Scientist: This site on an SLBB domain protein from Leptospira santarosai sets acidic side chains beside lysines and hydrophobic groups. How does an antibody Fv accommodate that mixture?

The target is: MVRSIFEPEPISASIRGNIVSPGVYRLHRGDTLEDLVRMAGGFKKPSSKEQDLDREILDGQAIELKE

The starting antibody is: VH: EVQLQQSGAELVKPGASVKLSCTASGFTYPSSSAHWVKQRPEQGLEWIGRIVPSNGRPRYDPKFQGKATITADTSSNSAYLQVSSLTSEDTAVYYCARRKKGMSGYAYWGQGTSVTVSS VL: DIQMTQTTSSLSASLGDRVTISCRASQDVLEMLNWYQQKPDGTVKLLIYYADDLHSGVPSRFSGSGSGTDYSLTISNLEQEDVATYFCQQSAFKGITFGGGTKLEIK

Predicted structure:
């Protein structure tokens, strides 16, 4: 498969805790916490108001969402 | 404090394209995503998409994929919405909106830009 | 997509009244629900975020409540400046969607 040379670098991050589908997700450089949470099916329970949805996800990052 | 200033009203012909701008001032949260929202008369509000200006990566609602193009220019603290292949269904007010850090809602809204598609 | 329904499209009330505007989601939005006011001139402002948190500078006569799929905005001691259309909006996931709006008029 050939992708455009302008596609951002692929990255991986993991997410667990207050999330419907915990696991490891393939993202691209520049994706945000909102993108990762959406890919993972959303929060399981009402979330903390402290979530910075615009936070950029870094390659290899492990995200723990407080229950 | 933070203000979002949008470009002026547009009167355009079917088949053309239009590019709208939204410039932030007083902003202390540079990574916040810039969102675009469409409001047709009596149709309510529709989310078009968003861009994170610092990385230039847009995302769109599927209804607007291919119709809308969102870009950003961090040097001018601006986001742009281009709407292509204009039809009467594109006649609307277009808003830009941004989050305040730690909020899920849009704390900051531009004044809206009216686009009228008329032959 | 999560659909947001405001079954009351318009409502008329008197100065000083307490009014309640309802918003229902097609699935649990986990209290990630925001309320906006759109004035007749088109100006949009955030009123409430996270279902019940009052945004800075919003008069305390506005309040939000609800959980799960059912949410409400309450305006107490209605004033002329409250003439507006009110929209709910979910930010939980699977698209960002708005309710159809409830237009408030004073009679």
């Amino acid at each position: 498969m050939v992708r455009s040379i302008f596609e951002p670098e692929p990255i991986s991050a993991s997410i667990r805790g207050n999330i419907v589908s915990p696991g490891v997700y393939r993202l691209h450089r520049g994706d945000t916490l909102e993108d990762l949470v959406r890919m993972a099916g959303g929060f399981k329970k009402p979330s903390s108001k402290e979530q910075d949805l615009d936070r950029e996800i870094l390659d290899g990052q492990a995200i723990e969402l407080k229950e | 404090e933070v203000q979002l200033q949008q470009s002026g009203a547009e009167l355009v012909k079917p088949g053309a394209s239009v590019k709208l701008s939204c410039t932030a001032s007083g902003f202390t949260y540079p990574s916040s995503s810039a969102h675009w929202v469409k409001q047709r008369p009596e149709q309510g509000l529709e989310w078009i998409g968003r861009i994170v200006p610092s990385n230039g990566r847009p995302r769109y609602d599927p209804k607007f994929q291919g119709k809308a193009t969102i870009t950003a220019d961090t040097s001018s603290n601006s986001a742009y919405l281009q709407v292509s292949s204009l039809t009467s269904e594109d006649t609307a007010v277009y808003y830009c909106a941004r989050r305040k850090k730690g909020m899920s809602g849009y704390a900051y809204w531009g004044q809206g830009t009216s686009v009228t598609v008329s032959s | 997509d999560i659909q947001m329904t405001q079954t009351t499209s318009s409502l008329s009330a008197s100065l000083g009244d307490r009014v309640t505007i309802s918003c229902r989601a097609s699935q649990d939005v986990l209290e990630m629900l925001n309320w906006y006011q759109q004035k007749p001139d088109g100006t949009v402002k955030l009123l409430i975020y996270y279902a019940d948190d009052l945004h800075s500078g919003v008069p305390s006569r506005f309040s939000g409540s609800g959980s799960g799929t059912d949410y409400s905005l309450t305006i107490s001691n209605l004033e002329q400046e409250d003439v507006a259309t009110y929209f709910c909006q979910q930010s939980a996931f699977k698209g960002i969607t708005f309710g159809g709006g409830t237009k408030l008029e004073i009679k």

Colleague: The structures and binding effects here, however plausible, are computed rather than measured. Numbering runs sequentially along each chain, and residues without a heavy-chain or light-chain label belong to the target.

Scientist: Are heavy-chain S54R and light-chain L30I together bad news for binding?

Colleague: No, predicted binding rises, and this becomes the baseline. Light-chain I30 rests against target F43 and K45, as leucine did, while heavy-chain position 54 has no lasting contact before or after. Light-chain D52 loses its salt bridge to K49. These contacts don't explain the gain.

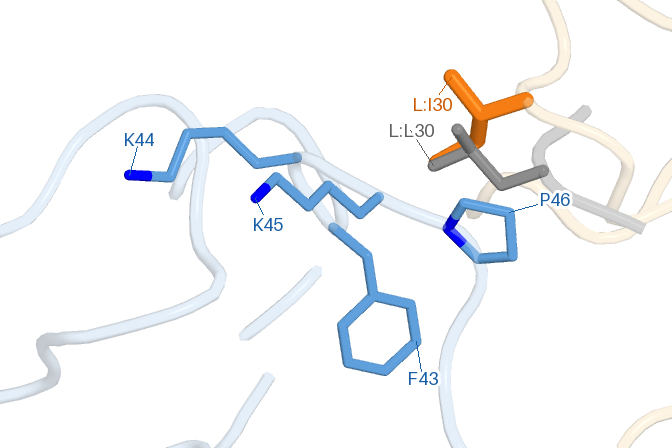
Light-chain L30I beside target F43, K44, K45 and P46, with the old side chain gray, the new one orange and target residues blue. In every panel, a dashed line is a polar contact in that particular model; the description keeps to bonds found in a majority of the models.

Scientist: Is heavy-chain V52R with heavy-chain S104Q an upgrade or a downgrade?

Colleague: A predicted upgrade, and both carry forward. Valine only grazes target T32, whereas arginine packs against it, hydrogen-bonds to the G30 backbone and pairs with E56. Glutamine settles against L53, which serine scarcely reaches, and heavy-chain R54 also gains a bridge to E56. Longer reach probably helps, though neither replacement is isolated.

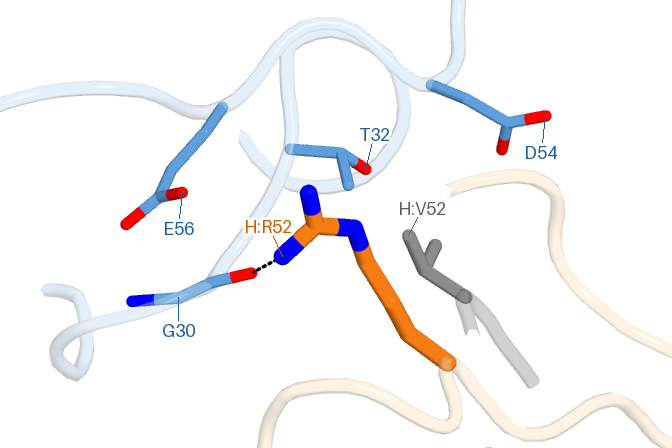
Heavy-chain V52R with target G30, T32, D54 and E56.

Scientist: Is light-chain E31Y predicted to improve on the baseline?

Colleague: No, it is a large predicted step backward. Both side chains lie against target P46, but elsewhere heavy-chain R50 and R54 lose their bridges to E34 and E56. The bulky ring may disturb the wider fit.

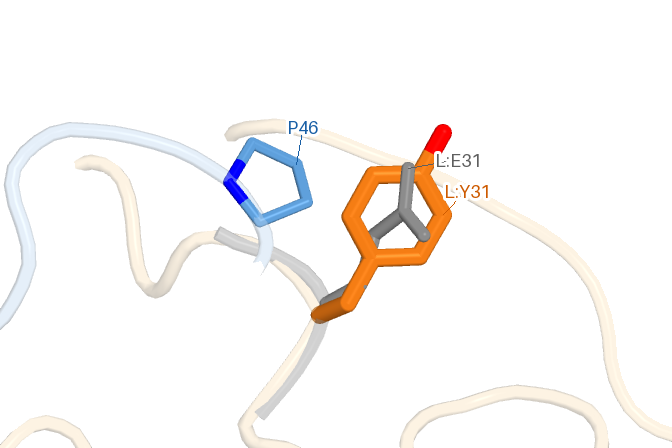
Light-chain E31Y beside target P46.

Scientist: Does heavy-chain Y29R improve or worsen binding?

Colleague: Neither; the prediction looks neutral, so tyrosine stays. Its hydrogen bond to target D52 and packing against D54 vanish, and arginine finds no stable partner. Those contacts seem dispensable.

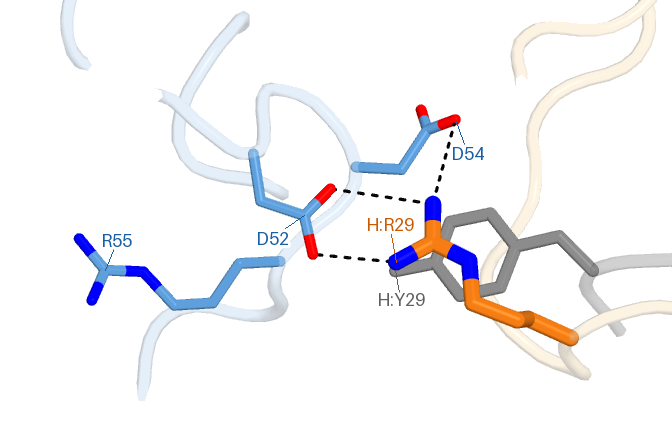
Heavy-chain Y29R with target D52, D54 and R55.

Scientist: I'm deciding whether to order light-chain Y50N. Does it bind better or worse than the baseline?

Colleague: Better, as modelled, and it joins the baseline. Tyrosine only brushes target P46. Asparagine packs against K49 and forms hydrogen bonds with it involving the backbones, while light-chain E31 gains a salt bridge to that lysine. A smaller polar residue may let this loop sit closer. Meanwhile, heavy-chain R52 trades its E56 bridge for a hydrogen bond to the D54 backbone.

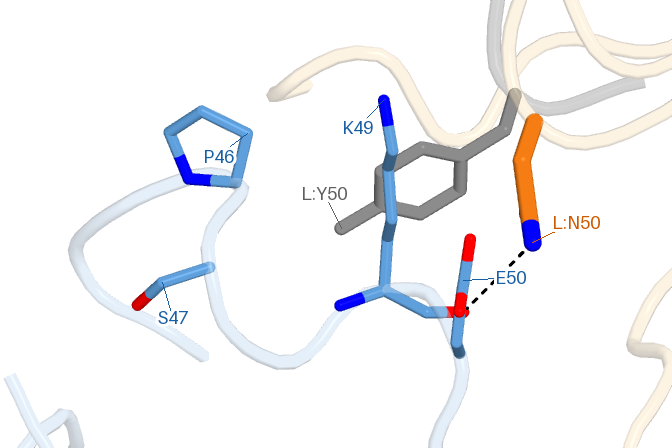
Light-chain Y50N with target P46, S47, K49 and E50.

Scientist: Would heavy-chain R57Q plus heavy-chain R99S hurt binding?

Colleague: Yes, they are predicted to hurt greatly. In the baseline, heavy-chain R57 bridges to target D31 and contacts P8 and H28, while heavy-chain R99 bridges to E34 and D54 and touches L53. The new design cannot be placed reliably, so its contacts are unknown. Removing two positive charges from an acidic patch is the likely cause.

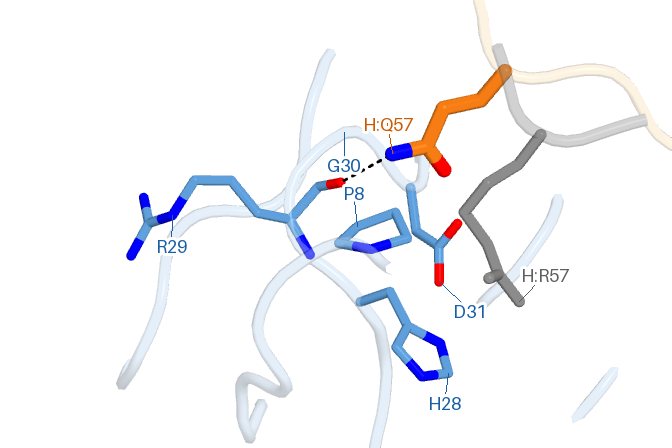
Heavy-chain R57Q with target P8, H28, R29, G30 and D31.

Scientist: Is heavy-chain R50E with light-chain F93G bad news?

Colleague: Yes, predicted binding suffers. Arginine pairs with target E34 and D35, whereas glutamate puts a like charge near E34. Glycine gives up the phenylalanine's packing across V37, R38, G42, F43 and L53. Repulsion, lost packing or both could be responsible.

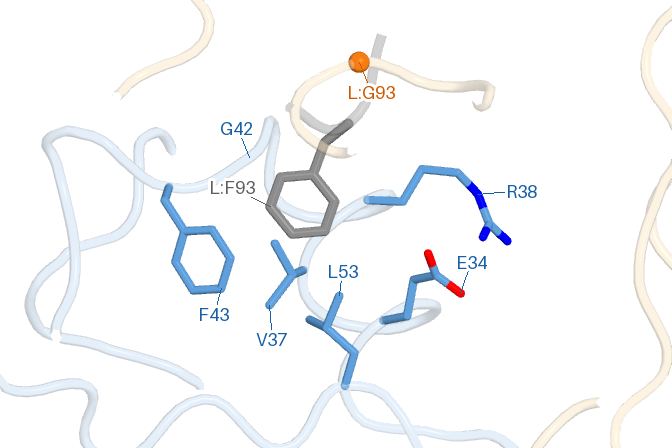
Light-chain F93G with target E34, V37, R38, G42, F43 and L53.

Scientist: Is heavy-chain S32K an upgrade or a downgrade?

Colleague: A predicted downgrade. Serine hardly meets target D54, while lysine packs against it and bridges to D52. However, light-chain N50 loses its backbone hydrogen bond to K49, so the local gain may come at the expense of fit elsewhere.

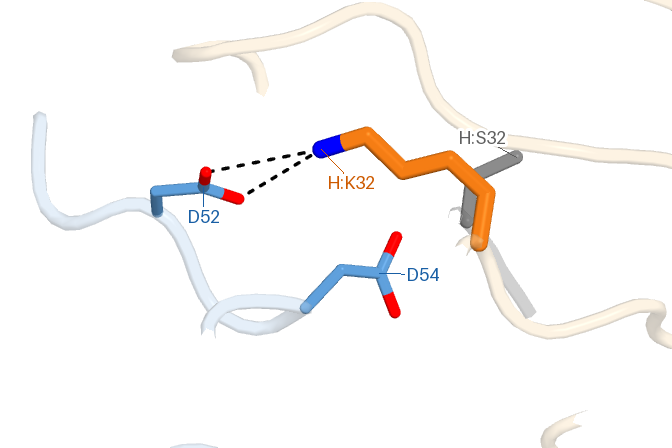
Heavy-chain S32K beside target D52 and D54.

Scientist: Would heavy-chain Y29R with heavy-chain S33D be an improvement?

Colleague: No, a large step backward in the prediction. Arginine bridges to target D52, where tyrosine by now has no lasting contact. Aspartate keeps the backbone hydrogen bond to D54 but loses serine's side-chain bond and brings negative charge near E34 and D54. Since heavy-chain Y29R alone looks neutral on an earlier baseline, aspartate is the likelier culprit.

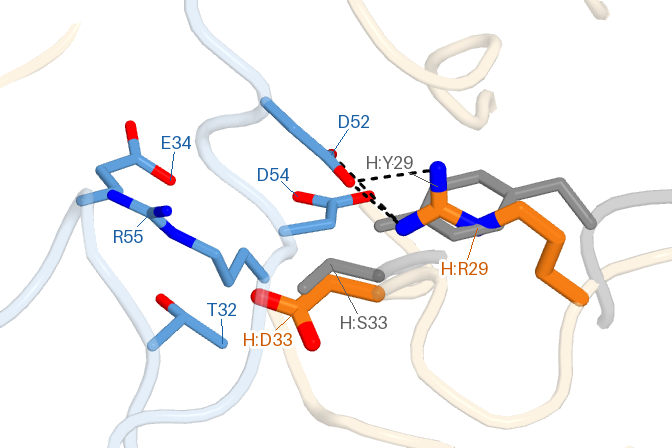
Heavy-chain S33D and Y29R with target T32, E34, D52, D54 and R55.

Scientist: Do heavy-chain K101I and light-chain E31L together improve or worsen binding?

Colleague: They worsen computed binding. Isoleucine packs against target D52, which lysine only skims. Leucine keeps contact with P46 but loses the glutamate's packing and salt bridge with K49. Hydrophobic groups may be poor partners for these charged residues, though the two effects can't be separated.

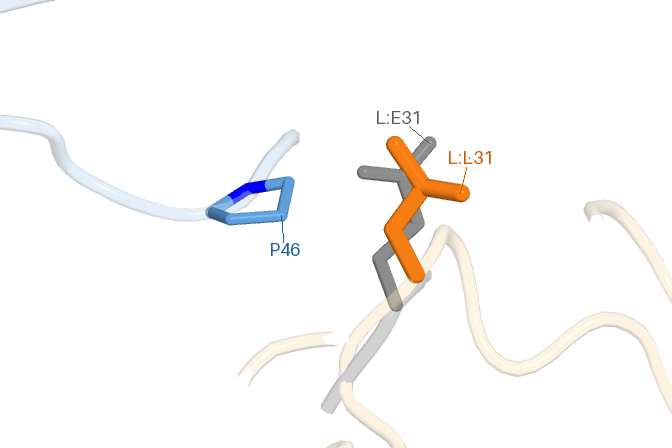
Light-chain E31L beside target P46, with the old binder laid onto the new pose.

Scientist: If I order heavy-chain R50K with light-chain M32E, should I expect better or worse binding?

Colleague: Neither; it is predicted to be about the same, and the baseline stands. Lysine preserves the bridges to target E34 and D35, suggesting that positive charge is what matters there. Glutamate keeps methionine's contact with F43 but not with K49.

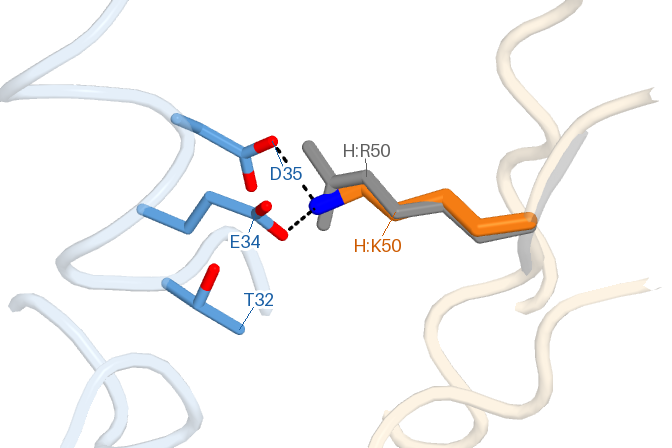
Heavy-chain R50K with target T32, E34 and D35.

Scientist: Would light-chain G95A hurt how the antibody sticks?

Colleague: Yes, it's predicted to hurt. Glycine just grazes target R38, and alanine holds no contact. Light-chain E31 loses its bridge to K49, and light-chain N50 its backbone bond to the same residue. Perhaps the loop needs glycine's flexibility, but the local contacts don't settle it.

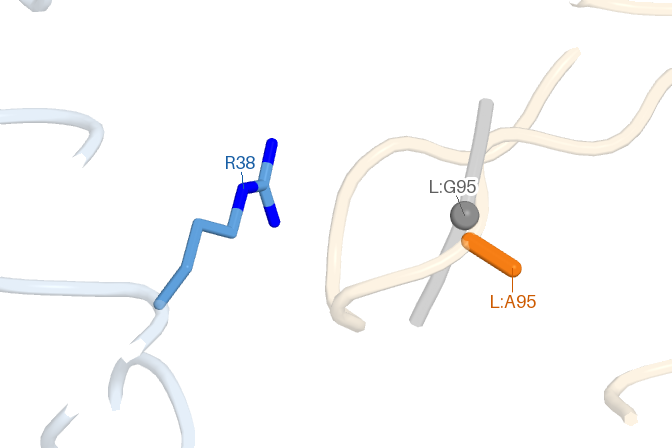
Light-chain G95A beside target R38.

Scientist: Is heavy-chain R52H with light-chain F93S bad news?

Colleague: Yes, modelled binding suffers badly. Histidine keeps the bond to the target D54 backbone and touches E56, but lets go of G30 and T32. Serine merely brushes G41 and G42, leaving the phenylalanine's patch largely uncovered. Both losses may contribute.

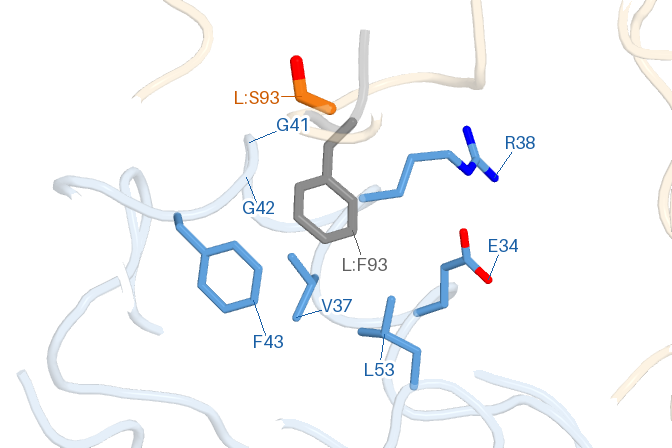
Light-chain F93S with target E34, V37, R38, G41, G42, F43 and L53.

Scientist: Is heavy-chain S33A with light-chain F93V an upgrade or a downgrade?

Colleague: A large predicted downgrade. Alanine touches target D54 and keeps the backbone bond, but lacks the hydroxyl for the second hydrogen bond. Valine, though hydrophobic, makes no lasting contact and seems too short to stand in for the ring. Neither can be blamed alone.

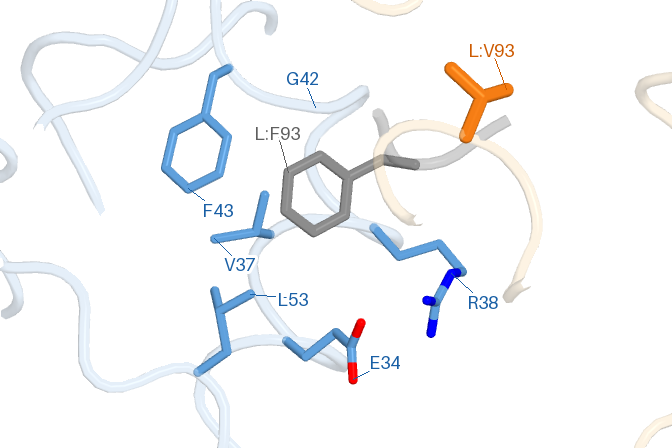
Light-chain F93V with target E34, V37, R38, G42, F43 and L53.

Scientist: Is heavy-chain S32G an improvement on the baseline?

Colleague: No, a predicted step backward. Both residues scarcely touch target D54, but neighbouring heavy-chain S33 loses its side-chain bond to D54, and heavy-chain R52 its bond to that residue's backbone. With lysine also faring worse here, serine may help hold the loop in position.

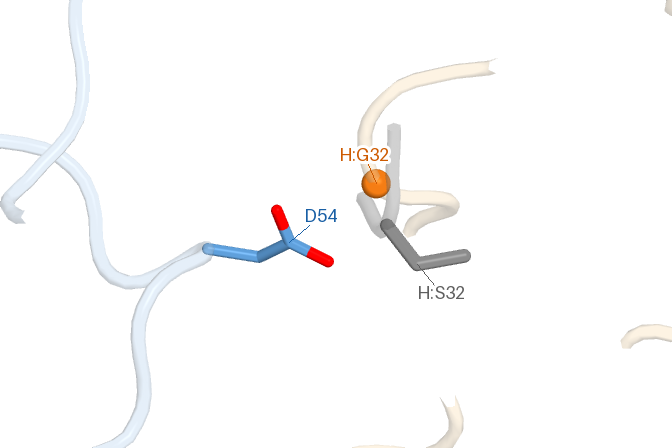
Heavy-chain S32G beside target D54.

Scientist: Which design comes out best overall?

Colleague: The one carrying heavy-chain V52R, S54R and S104Q with light-chain L30I and Y50N. It is predicted to bind far better than the start, with a confidently modelled interface.

Its sequence is: VH: EVQLQQSGAELVKPGASVKLSCTASGFTYPSSSAHWVKQRPEQGLEWIGRIRPRNGRPRYDPKFQGKATITADTSSNSAYLQVSSLTSEDTAVYYCARRKKGMQGYAYWGQGTSVTVSS VL: DIQMTQTTSSLSASLGDRVTISCRASQDVIEMLNWYQQKPDGTVKLLIYNADDLHSGVPSRFSGSGSGTDYSLTISNLEQEDVATYFCQQSAFKGITFGGGTKLEIK

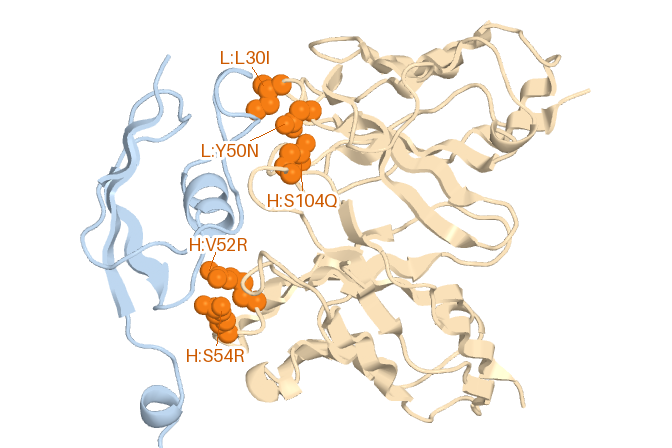
The whole final complex, with the target pale blue, the binder pale orange and side chains that differ from the start as orange spheres.

Scientist: So what does this target want from a binder?

Colleague: The predictions favor positive charges at heavy-chain 50, 57, 59 and 99, facing target D31, E34, D35 and D54, with lysine apparently acceptable at heavy-chain 50. They also favor serines at heavy-chain 32 and 33, the latter bonding to D54, and long side chains at heavy-chain 52 and 104 to reach T32 and L53.

Light-chain 93 appears to need a large ring over the target patch around V37 and F43, while light-chain I30 adds hydrophobic packing. Small, polar light-chain N50 and acidic light-chain E31 hold target K49.

The predictions argue against acids at heavy-chain 33 or 50, tyrosine or leucine at light-chain 31, shrinking light-chain F93 and enlarging light-chain G95, though several of these lessons rest on paired replacements.